Mutating a minibinder against toluene monooxygenase

The target is toluene monooxygenase from a Rhodocyclaceae bacterium, possibly a single domain of it.

Target sequence: MSAFPFISNFQGDFLLQLVVSDVNANMDEVAESAAYHSVGRRVAPQPGKIVRVRKAGEADFFPRQLKVADSGLKPMDCLEFIFANPE

Starting binder: SVEKLVKKAFKKIKKVLDSDLSDKEKMIKILKILMKLLKEAGNEVKYKQLKILLKFIKKHPEKAKESLKNIRKWIYSPDALPDLEEFVNDPNQ

In silico complex, binder last:
């Protein structure tokens, strides 16, 4: 088990949330985990959009296929989750 | 009822947001209000999660400013009470 806890700042949600993923997850899978706790609950779905991931305070999104283990992220880092158009 | 508890917490959160406290102090108070609400409503999963978030905010006060920005945007929206009720009633972690 290679748990990766992080703080989710999900676009449109009112509160930061603790979410647990896996160091072997890629960024799309991390985004799915975060979305589970926000989208369809307090955050309306946005059909046709994907969810991109970046470290809070940084401008660039992580590549979608990049694994947590290869990202330089540390446990309890705050990540931003933003609805975006597919490439 | 959960509705009554939620409305009471909502009023307290508004009061904290309108106060002269620092961003860190506001966020700590709001988290404590939410934790009390979750405990009274019997949501131990979210209570434990917020306890961890409280520690995170105390260690990272710069994140308090961003969290308050999200709360301020939320509190004056028409979805504020339904969103808080959903959060309180959500058993997932």
């Amino acid at each position: 088990m290679s748990a990766f806890p992080f703080i989710s700042n999900f676009q449109g949600d009112f509160l930061l949330q603790l979410v647990v993923s896996d160091v072997n997850a890629n960024m799309d899978e991390v985004a799915e985990s975060a979305a589970y706790h926000s989208v369809g609950r307090r955050v309306a779905p946005q059909p046709g959009k994907i969810v991109r991931v970046r470290k809070a305070g940084e401008a660039d999104f992580f590549p979608r296929q990049l694994k947590v283990a290869d990202s330089g992220l540390k446990p309890m880092d705050c990540l931003e989750f933003i609805f975006a158009n597919p490439e | 009822s959960v509705e009554k508890l939620v409305k009471k917490a909502f009023k307290k959160i508004k009061k904290v947001l309108d106060s002269d406290l620092s961003d860190k102090e506001k966020m700590i108070k709001i988290l404590k209000i939410l934790m009390k609400l979750l405990k009274e409503a019997g949501n131990e999963v979210k209570y434990k999660q917020l306890k961890i978030l409280l520690k995170f905010i105390k260690k990272h006060p710069e994140k308090a400013k961003e969290s308050l920005k999200n709360i301020r945007k939320w509190i004056y929206s028409p979805d504020a009470l339904p969103d808080l009720e959903e959060f309180v009633n959500d058993p997932n972690q």

All structures and effects described here are computed predictions, not measurements.

What does L34M+D83L do to the starting binder, our first reference? Binder Leu34 rests against the target's Leu15, and Asp83 against its Arg42.

Prediction: Affinity is lower. Met34 reaches target Phe14 as well as Leu15, and Leu83 still meets Arg42, but binder Leu53 loses Leu15 and Glu86 loses its salt bridge to Arg42. Those losses may outweigh the gain.

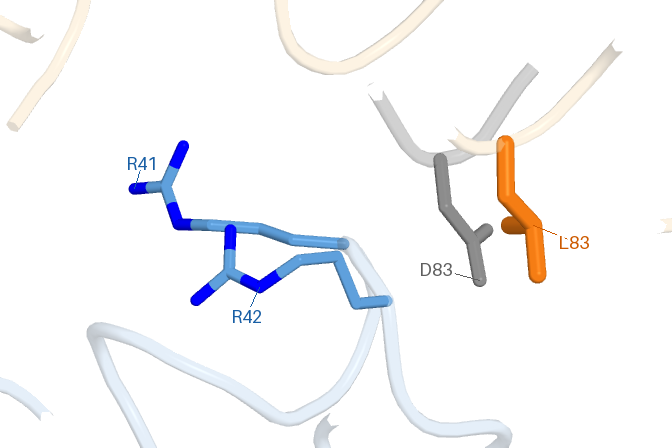
D83L beside Arg41 and Arg42, with the old side chain gray, the new one orange and target residues blue. Each close-up shows one of several predicted models, with close polar atoms joined by dashes; the text counts only contacts that most of the models share.

How does F56I+S67W fare? Binder Phe56 packs against target Ile7, and Ser67 against target Leu16.

Prediction: Affinity is far lower, and the candidate cannot be placed reliably on the target. Tryptophan may be too bulky for the space serine occupies.

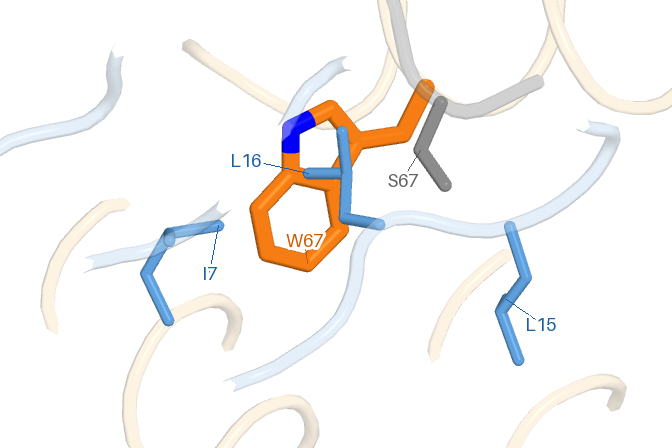
S67W, laid onto the reference pose, near target Ile7, Leu15 and Leu16.

What about L50I+E86K? Binder Leu50 contacts the target's Leu15, while Glu86 forms salt bridges with its Arg41 and Arg42.

Prediction: The pair is expected to diminish binding. Ile50 only grazes Leu15, and Lys86 trades the salt bridges for a hydrogen bond to the Arg41 backbone. New contacts elsewhere, including a salt bridge from binder Asp90 to Arg42, apparently cannot offset a positive charge beside the arginines and looser packing.

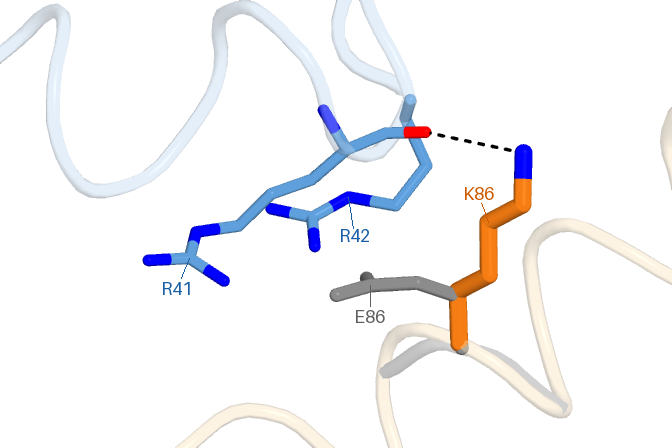
E86K with target Arg41 and Arg42.

What happens with N70Y+E86D? Binder Asn70 hydrogen-bonds to target Asn9 and lies against Phe14, and Glu86 pairs with the target arginines.

Prediction: Affinity is much lower, with no dependable binding arrangement. Aspartate keeps the charge but shortens the reach, and tyrosine may crowd Phe14.

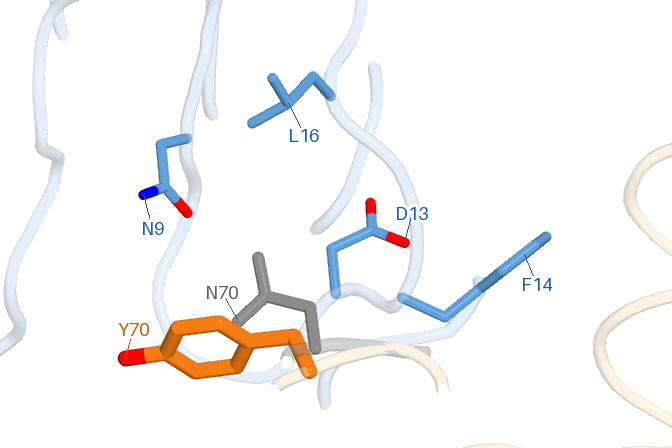
N70Y, laid onto the reference pose, among target Asn9, Asp13, Phe14 and Leu16.

What follows from M27L+D90R? Binder Met27 just brushes target Leu15, and Asp90 makes a salt bridge with target Arg41.

Prediction: Binding is expected to diminish sharply, and the candidate's placement is uncertain. Arg90 plausibly turns an attraction to Arg41 into repulsion.

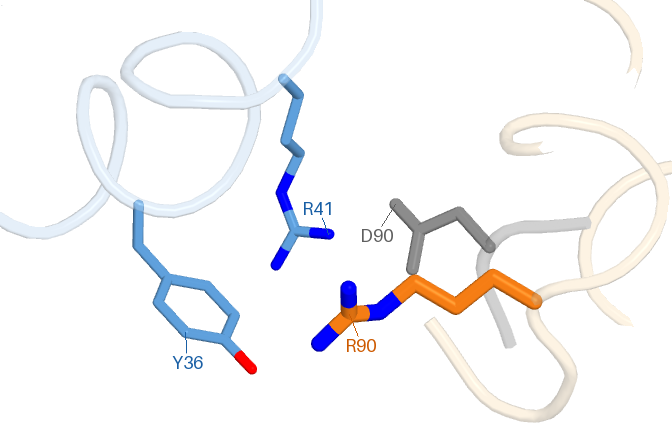
D90R with target Tyr36 and Arg41.

How does E66Y+L84F compare? Binder Glu66 sits near the target's like-charged Glu80, and Leu84 hardly reaches its Phe14.

Prediction: Affinity is far lower, and no trustworthy complex emerges. Removing a repulsion is not enough here, perhaps because one or both aromatic rings fit poorly.

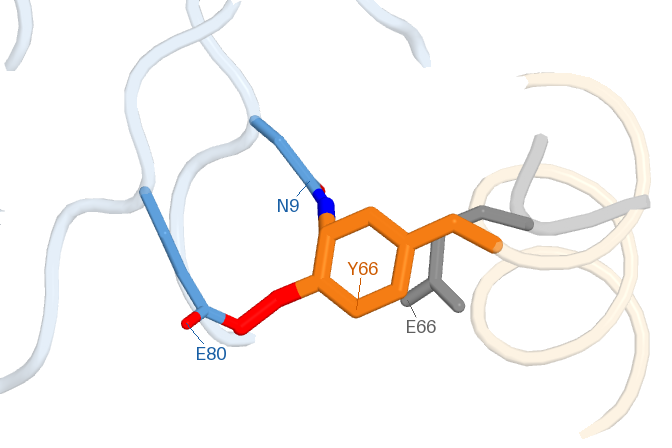
E66Y with target Asn9 and Glu80.

What does L84F+F87S do? Binder Leu84 skims target Phe14, while Phe87 nestles against Phe14, Leu15 and Arg42.

Prediction: Affinity is much lower, and the binder sits differently. Phe84 now meets target Met76, while Ser87 touches target Lys74 and Pro75, hydrogen-bonding to the latter's backbone. Losing the ring at 87 may remove an anchor for the original arrangement.

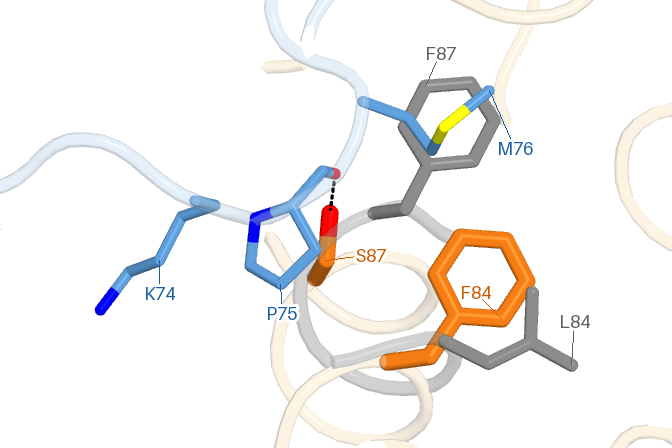
F87S+L84F near target Lys74, Pro75 and Met76, with the reference laid onto the candidate's pose.

And L53F+K63A? Binder Leu53 packs against target Leu15 and Leu16, and Lys63 lightly touches target Leu16, Ala56 and Cys78.

Prediction: The mutations are expected to diminish binding greatly, leaving no reliable pose. Phenylalanine may be too large for the space beside the two target leucines.

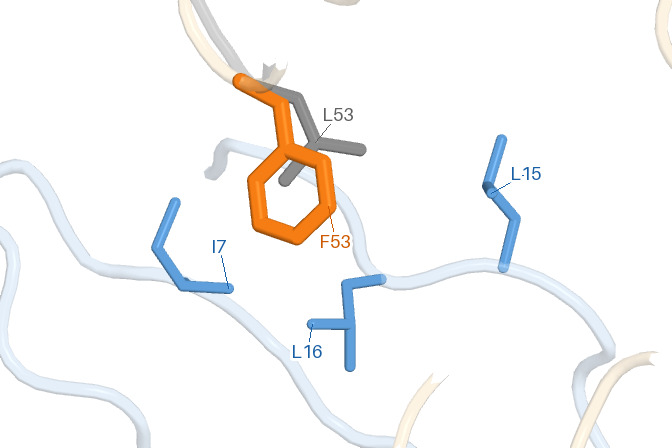
L53F, laid onto the reference pose, beside target Ile7, Leu15 and Leu16.

What comes of L50M+E86K? Binder Leu50 leans on target Leu15, and Glu86 bridges to target Arg41 and Arg42.

Prediction: Affinity is far lower, without a convincing complex. The charge reversal is again a likely burden. Since the drop exceeds that with L50I+E86K, methionine may suit position 50 less well than isoleucine.

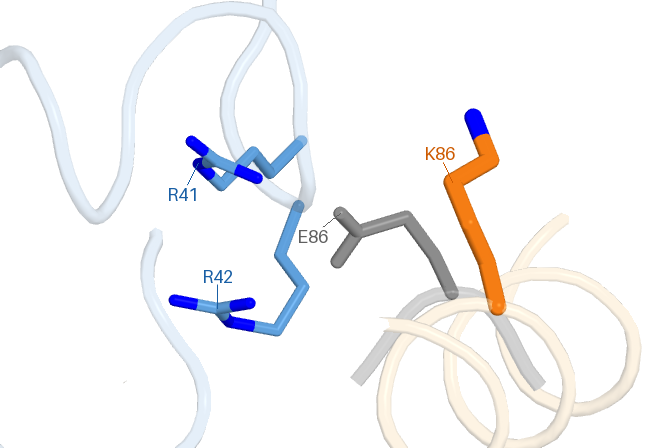
E86K next to the target's Arg41 and Arg42.

How does D83E+F87H turn out? Binder Asp83 contacts target Arg42, as does Phe87, which also covers target Phe14 and Leu15.

Prediction: Affinity is much lower, and the binder's position is unresolved. The more polar histidine may be a poor partner for this hydrophobic patch, though Glu83 could contribute too.

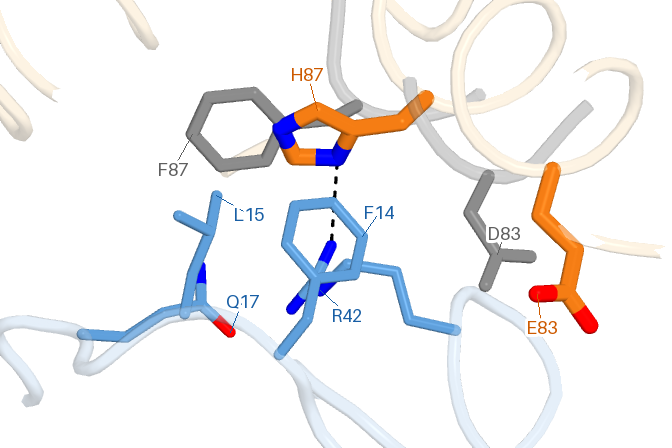
F87H+D83E with target Phe14, Leu15, Gln17 and Arg42.

What about F87W+D90M? Binder Phe87 sits against target Phe14, Leu15 and Arg42, and Asp90 pairs with Arg41.

Prediction: This candidate's affinity is lower. Trp87 keeps the same partners, and Met90 lies along target His37 and Arg41. The missing salt bridge is a likely cost, though tryptophan may also fit less well.

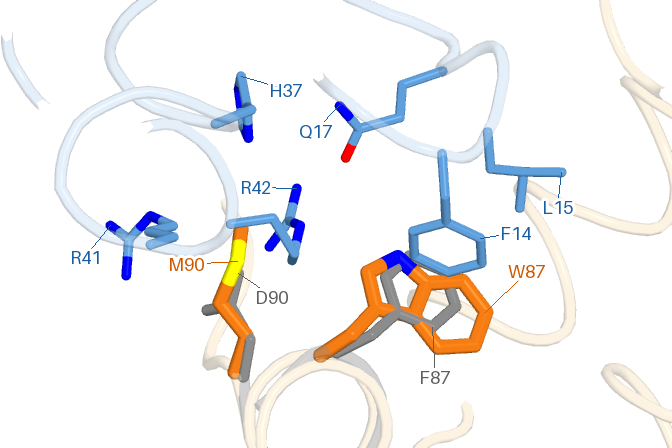
F87W+D90M with target Phe14, Leu15, Gln17, His37, Arg41 and Arg42.

What is the effect of L84V+N92E? Binder Leu84 grazes target Phe14, and Asn92 rests on and hydrogen-bonds to target Tyr36.

Prediction: A large fall in affinity is expected. Val84 still grazes Phe14, and Glu92 keeps the Tyr36 contacts while adding a salt bridge to target Arg41. However, binder Leu53, Ile71 and Glu86 lose their packing against Leu15, Phe14 and Arg41 respectively, which may matter more than the added bridge.

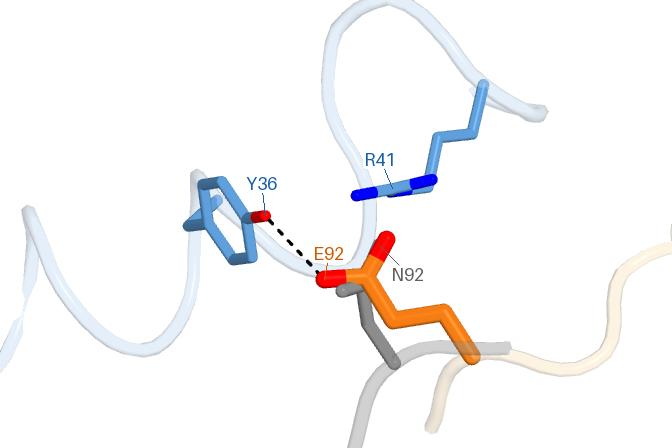
N92E with target Tyr36 and Arg41.

How does Q49E+D83Q fare? Binder Gln49 brushes target Leu18, and Asp83 lies against target Arg42.

Prediction: The pair is expected to boost binding, and this candidate becomes the reference. Glu49 has no consistent target partner, while Gln83 stays against Arg42 and hydrogen-bonds to its backbone. Glutamine's amide can donate a hydrogen bond, unlike the leucine and glutamate side chains tried there. That may explain the gain, but neither mutation is tested alone.

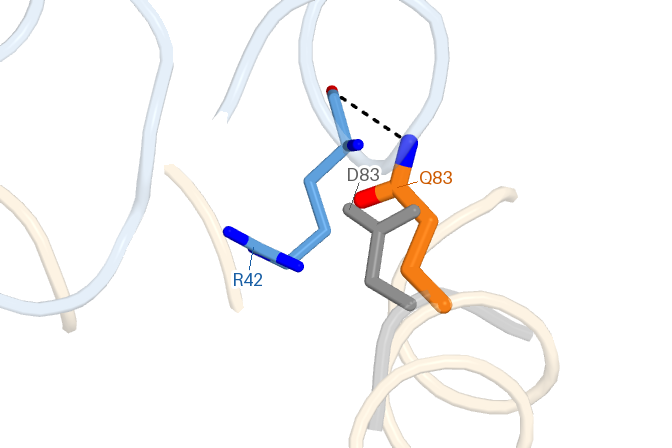
D83Q with target Arg42.

What does L53I+E86W do to this reference? Binder Leu53 contacts target Leu15 and Leu16, and Glu86 here forms a salt bridge with Arg42.

Prediction: Affinity is far lower, and no pose is dependable. Tryptophan removes the negative charge and adds bulk beside the arginines, a plausible cause that cannot be separated from Ile53.

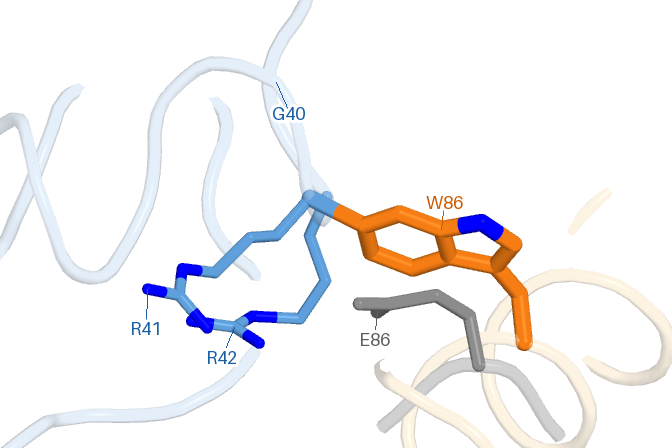
E86W with target Gly40, Arg41 and Arg42.

What happens with F56I+K63L? Binder Phe56 rests on target Ile7, and Lys63 only skims target Ala56 and Cys78.

Prediction: Binding is expected to diminish. Ile56 meets target Ile7 and Met76, and Leu63 meets Leu16 and Cys78, but binder Leu34, Leu50 and Leu53 all lose their packing against target Leu15. The local gains seem to come at that residue's expense.

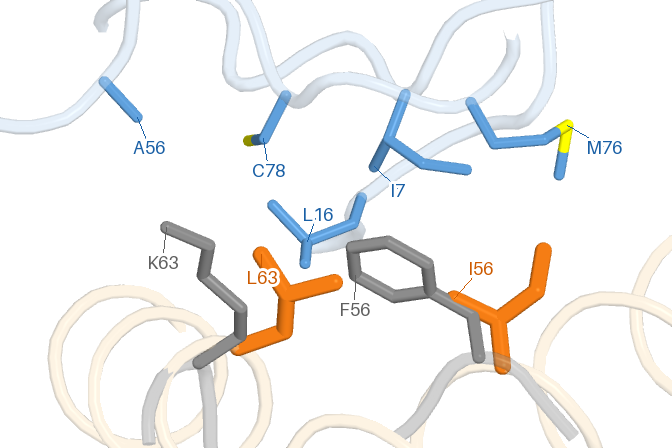
F56I+K63L with target Ile7, Leu16, Ala56, Met76 and Cys78.

And L53V+P91L? Binder Leu53 packs against target Leu15 and Leu16, while Pro91, in a loop, has no lasting target contact.

Prediction: Affinity is higher, and this candidate becomes the reference. Val53 touches target Leu16 and Gln17, and Leu91 stays unengaged. Binder Ile52 gains target Met76 and Phe56 gains Cys78, while Ser67 loses Leu16 and Asn70 loses its hydrogen bond to Asn9. Valine, smaller than the other residues tried at 53, may let its helix settle closer, though an indirect effect of Leu91 is possible.

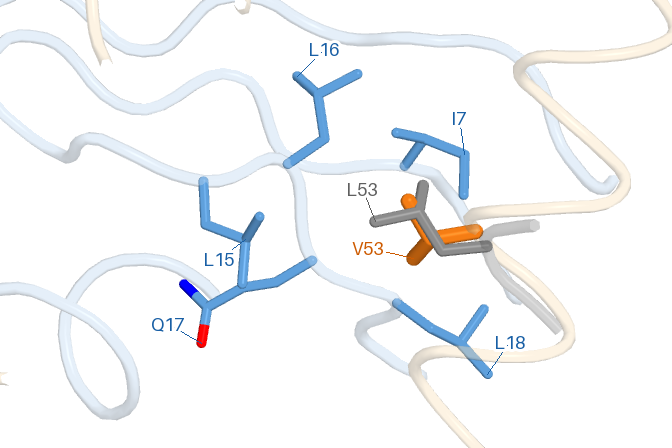
L53V with target Ile7, Leu15, Leu16, Gln17 and Leu18.

The best design overall carries Q49E+L53V+D83Q+P91L. Its predicted affinity is far higher than the starting binder's, and its interface is modelled with confidence.

Final binder: SVEKLVKKAFKKIKKVLDSDLSDKEKMIKILKILMKLLKEAGNEVKYKELKIVLKFIKKHPEKAKESLKNIRKWIYSPDALPQLEEFVNDLNQ

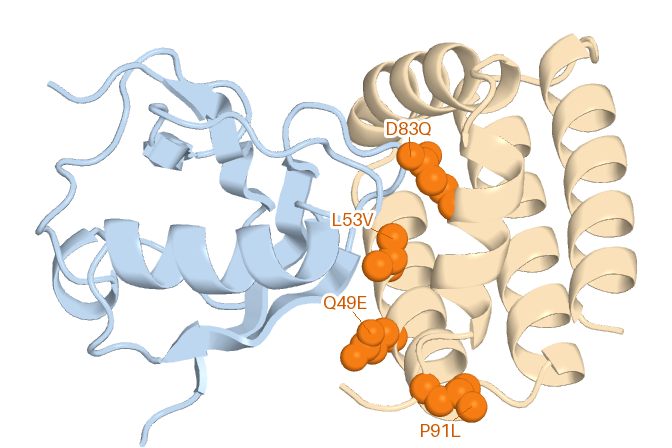
The final complex, with the target pale blue, the binder pale orange and the changed side chains as orange spheres.

What does this target want from a binder? The predictions favor hydrophobic cover for its loop of Phe14, Leu15 and Leu16. In the final design, binder Leu34, Leu50 and Phe87 meet Leu15, while Ile71, Trp74 and the polar Asn70 meet Phe14. A compact Val53 and an aromatic Phe56 cover Leu16, with Phe56 also reaching target Ile7 and Cys78, and Ile52 reaching target Leu18 and Met76.

Beside the target's Arg41 and Arg42, the predictions favor acidic Glu86 and Asp90, both bridging to Arg41 in the final design, and a neutral, polar Gln83 against Arg42.

They disfavor positive or uncharged side chains at binder positions 86 and 90, small or polar replacements for Phe87, new aromatic bulk at 53, 66, 67, 70 or 84, and extra contacts gained at the cost of packing around target Phe14 and Leu15. Because every candidate pairs two mutations, these preferences for individual positions remain inferences.